# Minibinder variants against an Lrp/AsnC family regulator

A tryptophan jutting from a helix, beside an open β-strand edge, marked the binding site on this target, an Lrp/AsnC family transcriptional regulator from Actinomycetota. All structures and outcomes here were computed rather than measured, and real binding may differ.

Target sequence: MDDIDREILRELQKDGRLTNQELAQRVGLTASPCMRRVRQLEQDGVIQGYRAVVDPDAVGRGFEVLVSIERDTREVAAFEEALQTLPDVVEAYRLMGSPACLLRVAVADLAAYEKLWTEKLTTLPGVTAVNSQIIMKPIKEPVGLPVER

Starting binder (69 residues): SDFENYSPAERQALIREVVQGLKERHDREAAEARAKGRDDISYSLQVNAEDMDYETAVEFYKDLDKLNQ

Here is the predicted structure of the unmutated complex.
Amino acid sequence: MDDIDREILRELQKDGRLTNQELAQRVGLTASPCMRRVRQLEQDGVIQGYRAVVDPDAVGRGFEVLVSIERDTREVAAFEEALQTLPDVVEAYRLMGSPACLLRVAVADLAAYEKLWTEKLTTLPGVTAVNSQIIMKPIKEPVGLPVER
Amino acid sequence: SDFENYSPAERQALIREVVQGLKERHDREAAEARAKGRDDISYSLQVNAEDMDYETAVEFYKDLDKLNQ
């Protein structure tokens, strides 16, 4: 991956809807060689895809909670499999130490969160503790990955 | 509602009321879960008045008010 490819990644992380012509102009190429580089980055899995970034409030999911979970280490696989079926869980991580797992959930309001944790989170395999920290606001907008050497 | 006209003391009182209301709801929901046989799980909500700003408190106040009706 050379410096031109890095510039392509940098520009597409800012605006994934750039036309091939607009992107080529920004990186100092004509459209054909630029498009070929983009397709190679996609085929190699360097570009994993393109997604819209959605305003949570606009879709009625502005109530976010960080959830720390302790669960039986013998049930990790079953826990993580069950977790995949919960659409309100928008991020999840297995962590070293305690707490063993961290989730980010996004729902409509407090009542929806109460229903989620009482009906769904407590029924996950092996759960022994559920700690809720309500997110007041995001501090930093999602940024792309640094691609400099 | 008159939230933007609240004095500093009134704002702090609202924040404390909201924090207490959130705790009371959580404790009630946890007690109901335990009564349904989930007394083997530890439940906690981390919320305190020192961390809550007024704008957030107003939004929670509206949510709690709606839920109590």

In the starting model, binder residues 42–46 formed a strand paired with target residues 128–132. The binder's first helix faced target Leu110, Glu114 and the tryptophan, Trp117, while its second helix met target Phe63, Leu110, Ile134 and Met136. Each mutant was made from the working design, meaning the best one up to that point.

## R25K/I41V/Y43R

Binder Arg25, in the first helix, formed a salt bridge with target Glu114. Loop residue Ile41 rested on target Thr122 and Val127, and strand residue Tyr43 on target Trp117 and Thr122. The mutant was predicted to bind less avidly than the working design and was dropped. It had no reliable pose, so the loss could not be traced to one swap.

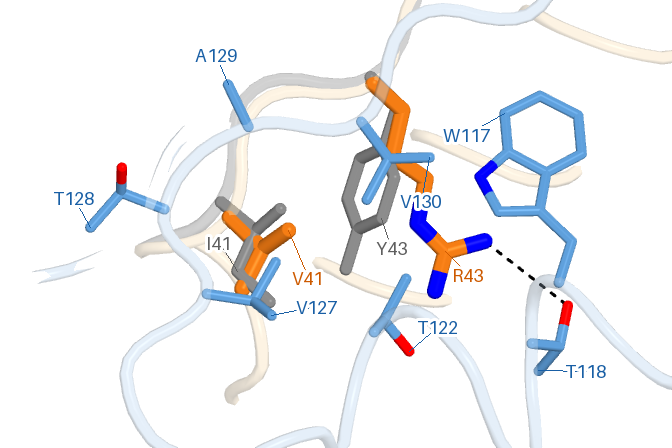
I41V/Y43R near target Trp117, Thr122 and Val127, with old side chains in gray, new ones in orange and target residues in blue. Dashes in these pictures mark polar contacts in a single prediction; the text follows the consensus of the predictions, so the two can differ.

## I41L/S42V/F60M

Alongside binder Ile41, these swaps changed Ser42, whose backbone paired with target Thr128 and Val130, and second-helix Phe60, which lay against target Phe63 and Ile134. The set was predicted to be highly detrimental to binding and was not kept. The binder could not be placed with confidence, leaving the cause open.

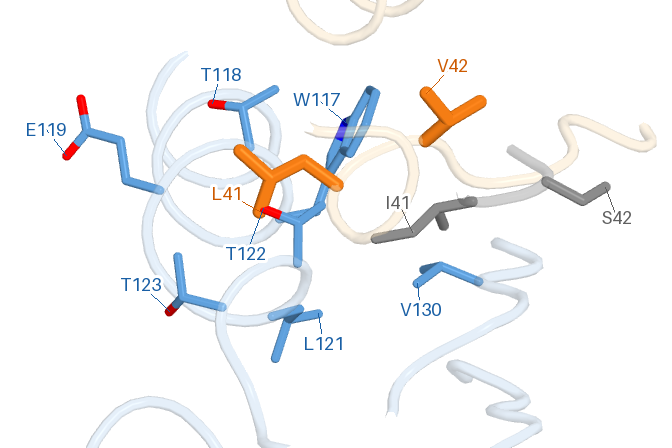
I41L/S42V, laid onto the earlier design's pose, near target Trp117, Thr122 and Val130.

## Y43F

This swap removed only the hydroxyl of binder Tyr43, which sat against target Trp117 and Thr122. All told, the mutant was expected to bind far more weakly, and tyrosine stayed. No dependable pose emerged. The hydroxyl seemed to matter, although the starting contacts showed no hydrogen bond to explain why.

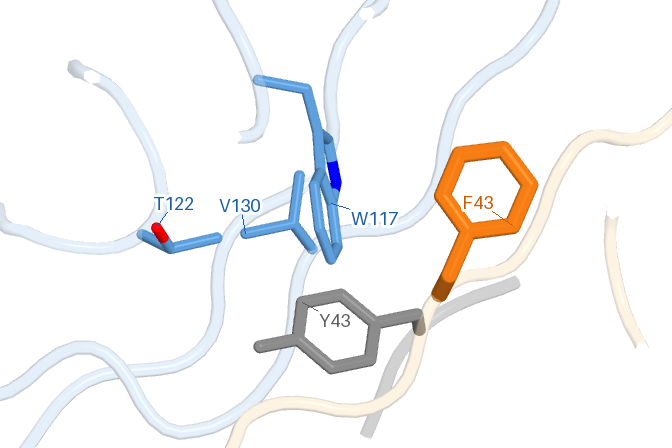
Y43F with target Trp117, Thr122 and Val130.

## A30S/R38D/L67Y

Binder Ala30, in the first helix, grazed target Trp117. Loop residue Arg38 hydrogen-bonded to the backbone of target Thr122, and second-helix Leu67 touched target Leu110. The mutant was predicted to bind about as well as the working design, which was retained. Ser30 still grazed the tryptophan, Asp38 lost the hydrogen bond and Tyr67 made no lasting contact. New packing of binder Arg25 against target Leu110 and Glu114 may have compensated.

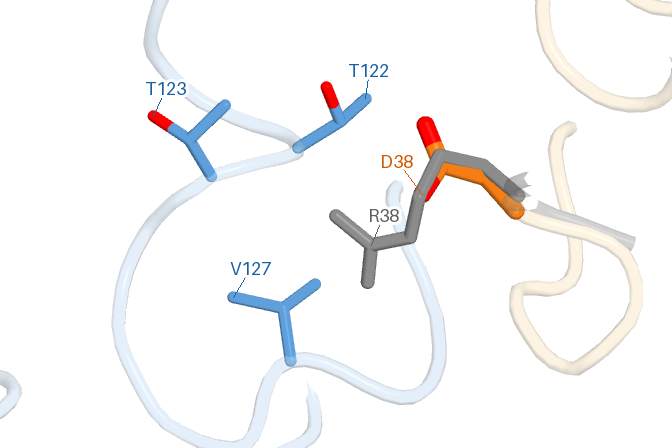
R38D with target Thr122, Thr123 and Val127.

## S44Y

Binder Ser44, midway along the strand, paired with target Val130 and Ser132 and hydrogen-bonded to target Asn131. The swap was computed to be neutral for binding and was not adopted. Tyrosine kept the backbone pairing and leaned on Asn131 instead, suggesting that the backbone mattered more here than the side chain.

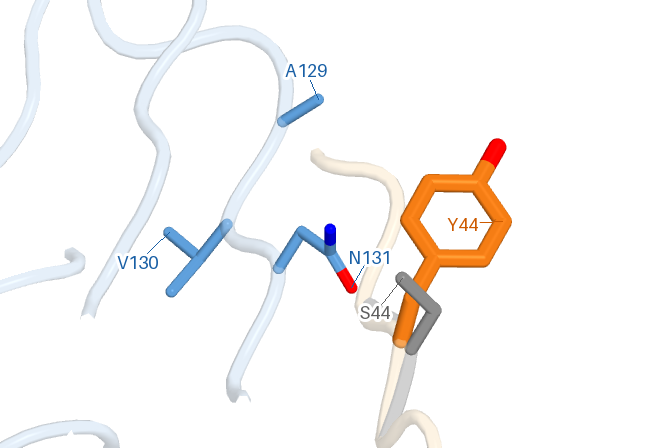
S44Y with target Ala129, Val130 and Asn131.

## R38H

Histidine replaced binder Arg38, the loop residue bonded to the backbone of target Thr122. Overall, predicted binding was little different, and arginine stayed. His38 only brushed target Thr122 and Thr123, so the hydrogen bond appeared dispensable.

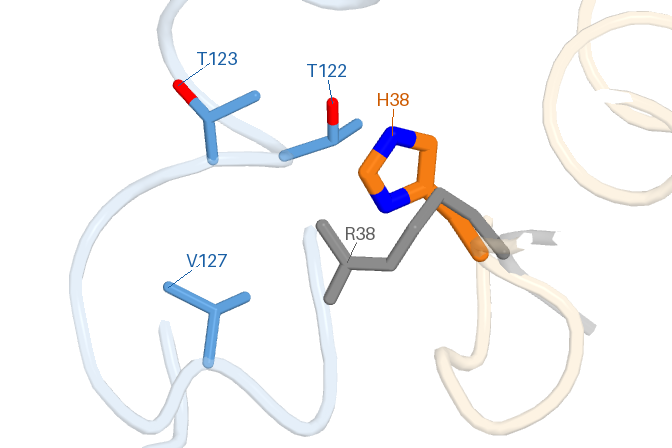
R38H with target Thr122, Thr123 and Val127.

## R25M/L67F

These swaps removed the charge of binder Arg25, partner of target Glu114, and enlarged Leu67, next to target Leu110. The mutant was predicted to bind less avidly than the working design and was set aside. Its pose was uncertain. Methionine cannot form a salt bridge, but either swap could have caused the loss.

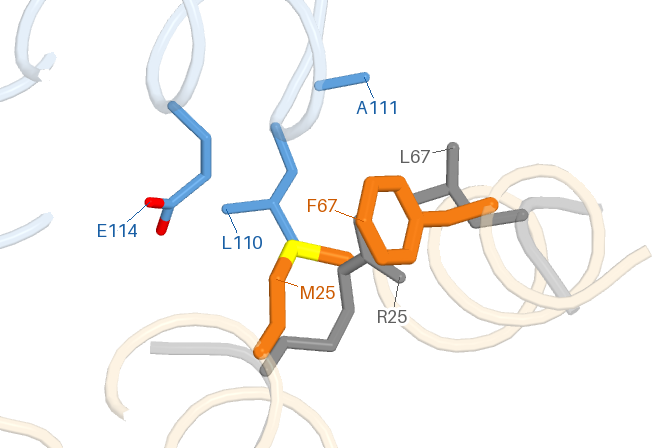
R25M/L67F with target Leu110, Ala111 and Glu114.

## I41Y/Y43I/D53L

Binder Ile41 and Tyr43, both touching target Thr122, traded side chains, and leucine replaced Asp53, a loop residue skimming target Met136. The combination was expected to harm binding severely and was discarded. No trustworthy pose was found. Losing Tyr43 may have been enough, given the Y43F result.

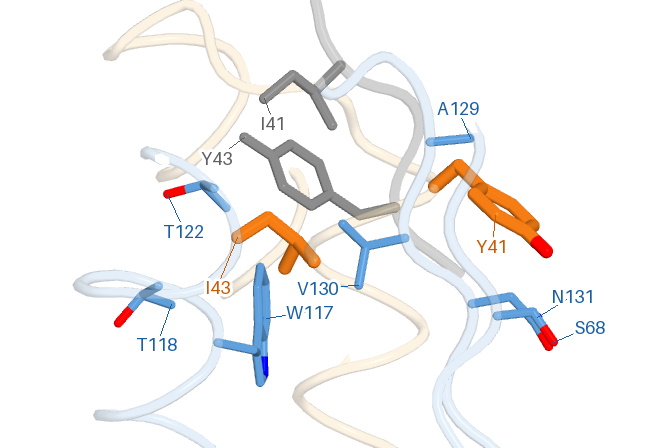
I41Y/Y43I, laid onto the earlier design's pose, near target Trp117, Thr122 and Val130.

## E29L/E59R

Binder Glu29, in the first helix, lay against target Trp117 and the similarly charged Glu114. Glu59, in the binder's second helix, had no stable target contact. All told, the mutant was predicted to bind more strongly, and it became the working design.

Leu29 kept both neighbours, Arg59 grazed target Ile135 and Met136, and binder Asp63 gained contact with target Leu110. Leucine probably relieved charge repulsion while suiting the tryptophan ring, though neither swap was tested alone.

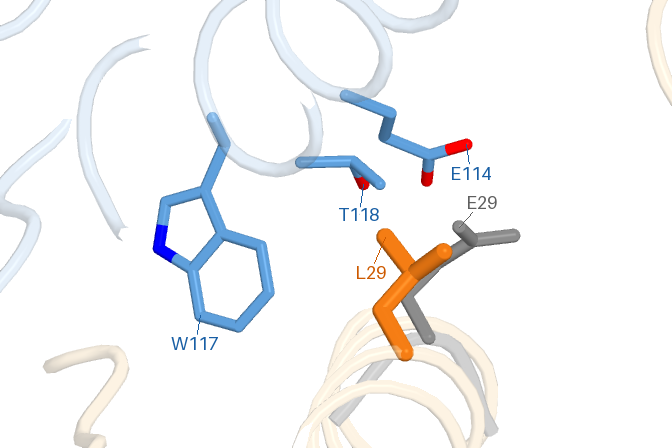
E29L with target Glu114, Trp117 and Thr118.

## R38N/L67K

Binder Arg38 still bonded to target Thr122, and Leu67 now touched target Leu110 and Ala111. The mutant was modelled as binding less avidly than the working design and was dropped. Asn38 barely reached the threonine and Lys67 had no steady partner. Target Leu110 lost binder Asp63 but gained Arg25. Since position 38 had tolerated other swaps, losing the leucine's packing was the likelier cause.

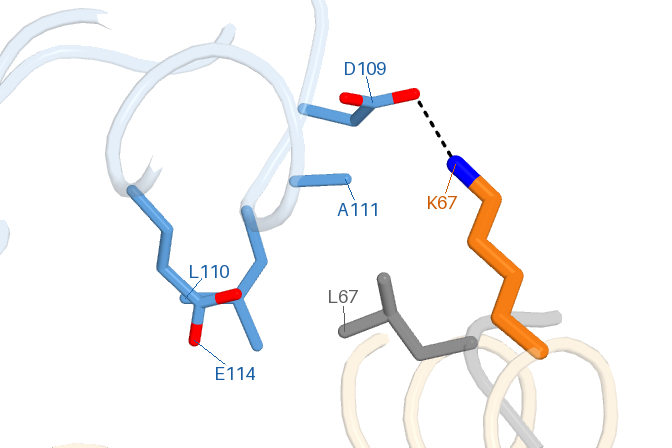
L67K with target Asp109, Leu110, Ala111 and Glu114.

## Q46N

Binder Gln46, in the strand, paired with target Ser132 and rested against target Asn131 and Gln133. Shortening it was predicted to be neutral for binding, and the swap was not kept. Asn46 held the pairing, touched Gln133 and hydrogen-bonded to Asn131, apparently an even exchange.

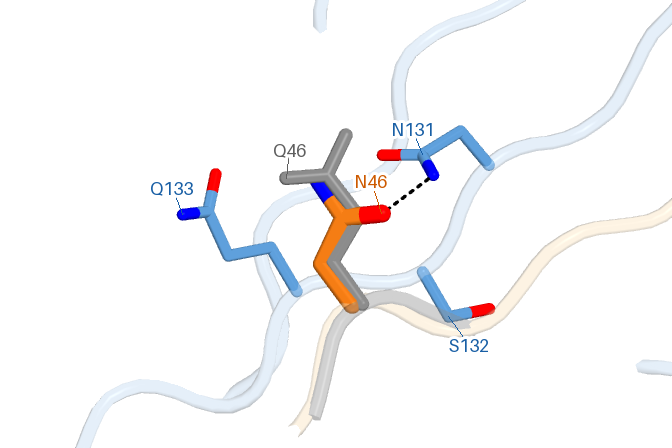
Q46N with target Asn131, Ser132 and Gln133.

## A30L

This swap enlarged binder Ala30, at the fringe of target Trp117. On balance, the mutant was expected to bind no differently, so alanine stayed. Binder Tyr43 picked up target Val130, but Leu30 made no persistent contact, suggesting that its bulk fell outside the interface.

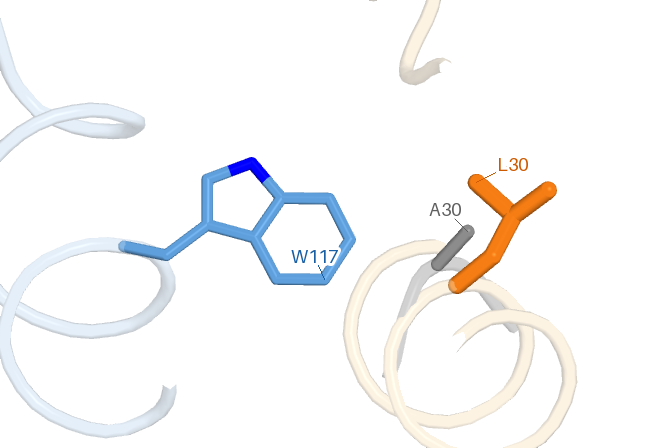
A30L with target Trp117.

## A30L/L67F

The same swap near target Trp117 was combined with phenylalanine in place of binder Leu67, which touched target Leu110 and Ala111. The mutant was predicted to bind less avidly than the working design and was not kept. Neither new side chain held contact with the target. As A30L alone was neutral, L67F was implicated, perhaps because the ring could not reproduce leucine's fit.

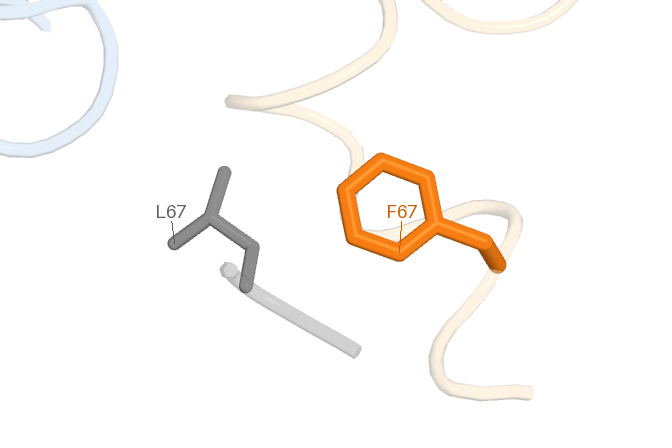
L67F, with the old binder laid onto the new pose and no target residue close enough to draw.

## F60K

Lysine replaced binder Phe60, which lay on target Phe63 and Ile134. The swap was computed to be detrimental to binding and was dropped. Lys60 kept only the Phe63 contact, and binder His26 came away from target Trp117. A charge probably suited this hydrophobic patch poorly.

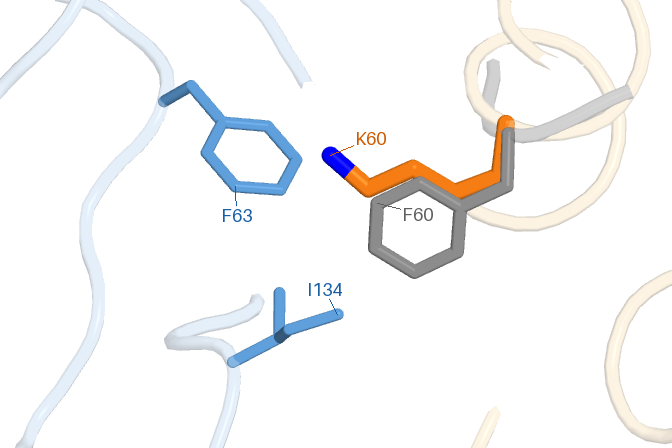
F60K with target Phe63 and Ile134.

## Q46S

Serine replaced binder Gln46, across from target Asn131, Ser132 and Gln133. All told, the mutant was predicted to bind more strongly, and it became the working design. Ser46 kept the backbone pairing, touched Gln133 and hydrogen-bonded to Asn131, while binder His26 lost contact with target Trp117. Asparagine had made the same contacts at position 46 without benefit, so these did not explain the gain. The smaller serine may have been easier to hold in place.

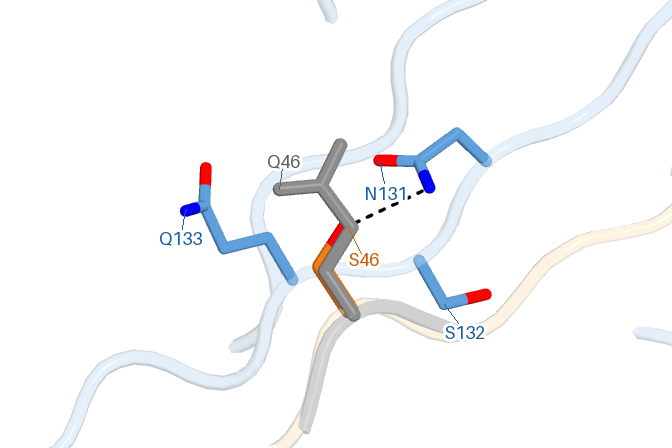
Q46S with target Asn131, Ser132 and Gln133.

## S42E

This swap added a charge at binder Ser42, which paired with target Thr128 and Val130 and touched target Ala129. The mutant was expected to bind about as well as the working design, which stood. Glu42 preserved those contacts, probably because they relied largely on backbone, although binder Leu64 lost touch with target Leu110.

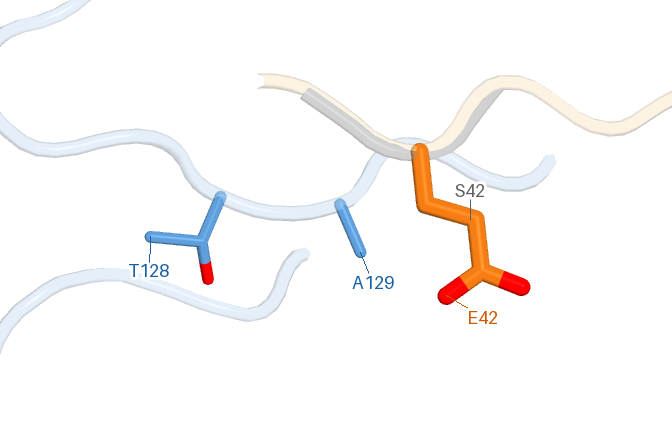
S42E with target Thr128 and Ala129.

## L29R/I41L/S42Y

Binder Leu29 lay against target Glu114 and Trp117, Ile41 now spanned target Val127 to Ala129, and Ser42 paired with the target strand. The swaps were predicted to be strongly detrimental to binding and were discarded.

Arg29 formed a salt bridge with target Glu114 and touched Trp117 and Thr118, Leu41 added target Thr122, and Tyr42 kept the pairing. However, binder Arg25 and Asp63 lost their packing against target Glu114 and Leu110, respectively. The two arginines may have competed for one glutamate, but the contacts did not clearly account for so large a loss.

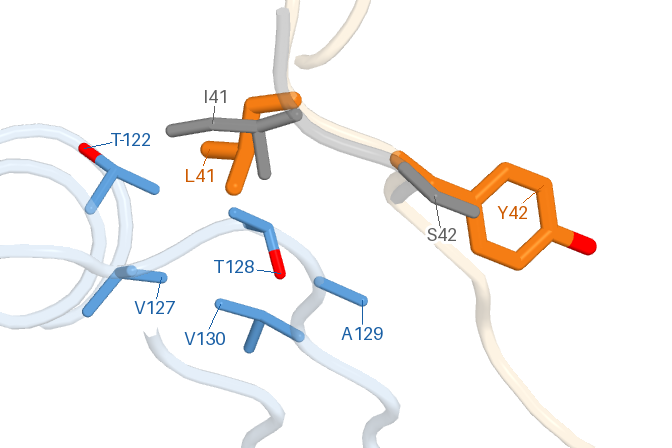
I41L/S42Y with target Thr122 and Val127 through Val130.

## D40N/S42E/F60L

Binder Asp40, in the loop, grazed target Thr128, Ser42 paired with the target strand, and Phe60 covered target Phe63 and Ile134. Overall, the mutant was predicted to bind more strongly, and it became the working design.

Asn40 and Glu42 kept their predecessors' contacts, while Leu60 touched only Phe63. Binder His26 regained target Trp117, and Arg38 lost its bond to target Thr122. S42E alone had been neutral, which pointed to the other swaps or the combination, but the contacts gave no clear cause.

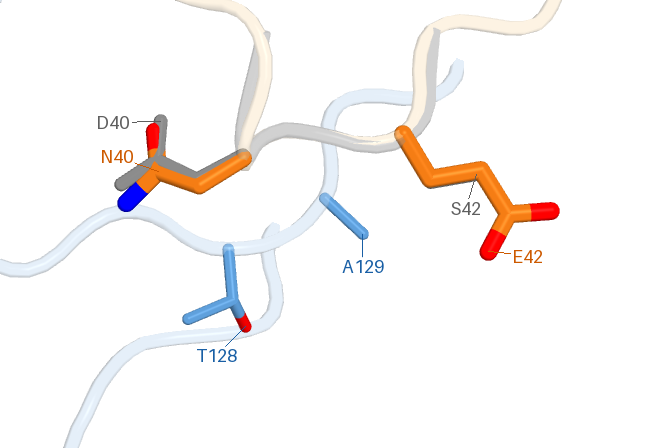
D40N/S42E with target Thr128 and Ala129.

## H26V/S46P/L67N

Binder His26, in the first helix, touched target Trp117, Ser46 bonded to target Asn131 and Ser132, and Leu67 met target Leu110 and Ala111. The mutant was predicted to bind far less avidly than the working design and was dropped.

Val26 lost contact, Pro46 and Asn67 only skimmed the target, and binder Asp63 came near the like-charged target Asp109. Binder Ile41 shifted toward target Thr122, and Asp53 left target Met136. Proline lacks a backbone NH and plausibly broke the strand pairing, though all three swaps may have contributed.

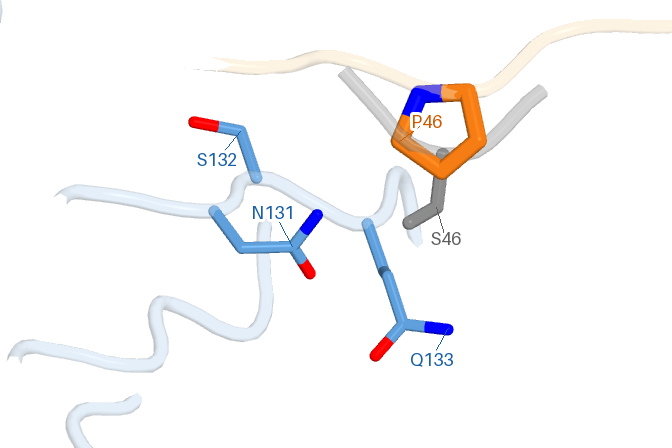
S46P with target Asn131, Ser132 and Gln133.

## E29L/D40N/S42E/Q46S/E59R/F60L

The best design overall carried these six swaps and was predicted to bind far better than the start.

Final sequence: SDFENYSPAERQALIREVVQGLKERHDRLAAEARAKGRDNIEYSLSVNAEDMDYETAVRLYKDLDKLNQ

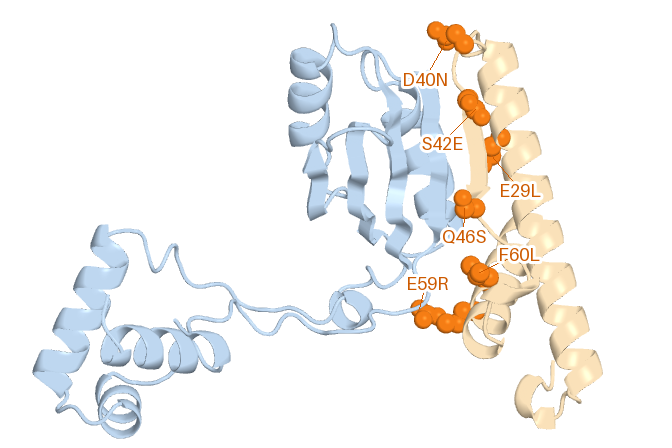
The final complex, with the target in pale blue, the binder in pale orange and side chains that differ from the start as orange spheres.

## What this target wanted from a binder

The predictions favored a binder strand paired through positions 42, 44 and 46 with target Thr128, Val130 and Ser132. Position 42 tolerated glutamate and 44 tolerated tyrosine, while serine did best at 46. Binder Tyr43, against target Trp117 and Thr122, was the clearest side-chain requirement: every mutant lacking it fared worse, even with phenylalanine there.

On the binder's helices, the favored arrangement put Arg25 opposite target Glu114, with His26 and an uncharged Leu29 against target Trp117. It also placed a hydrophobic residue at 60 on target Phe63, and leucine at 67 on target Leu110 and Ala111. In the binder's loop, Ile41 was best left alone. Much of this evidence came from combined swaps. Binder positions 30 and 38 appeared to matter little.

The predictions argued against lysine at binder position 60 and, less directly, against a charge at 29, replacing Leu67 or putting proline in the strand. An added salt bridge or hydrogen bond did not by itself ensure stronger predicted binding.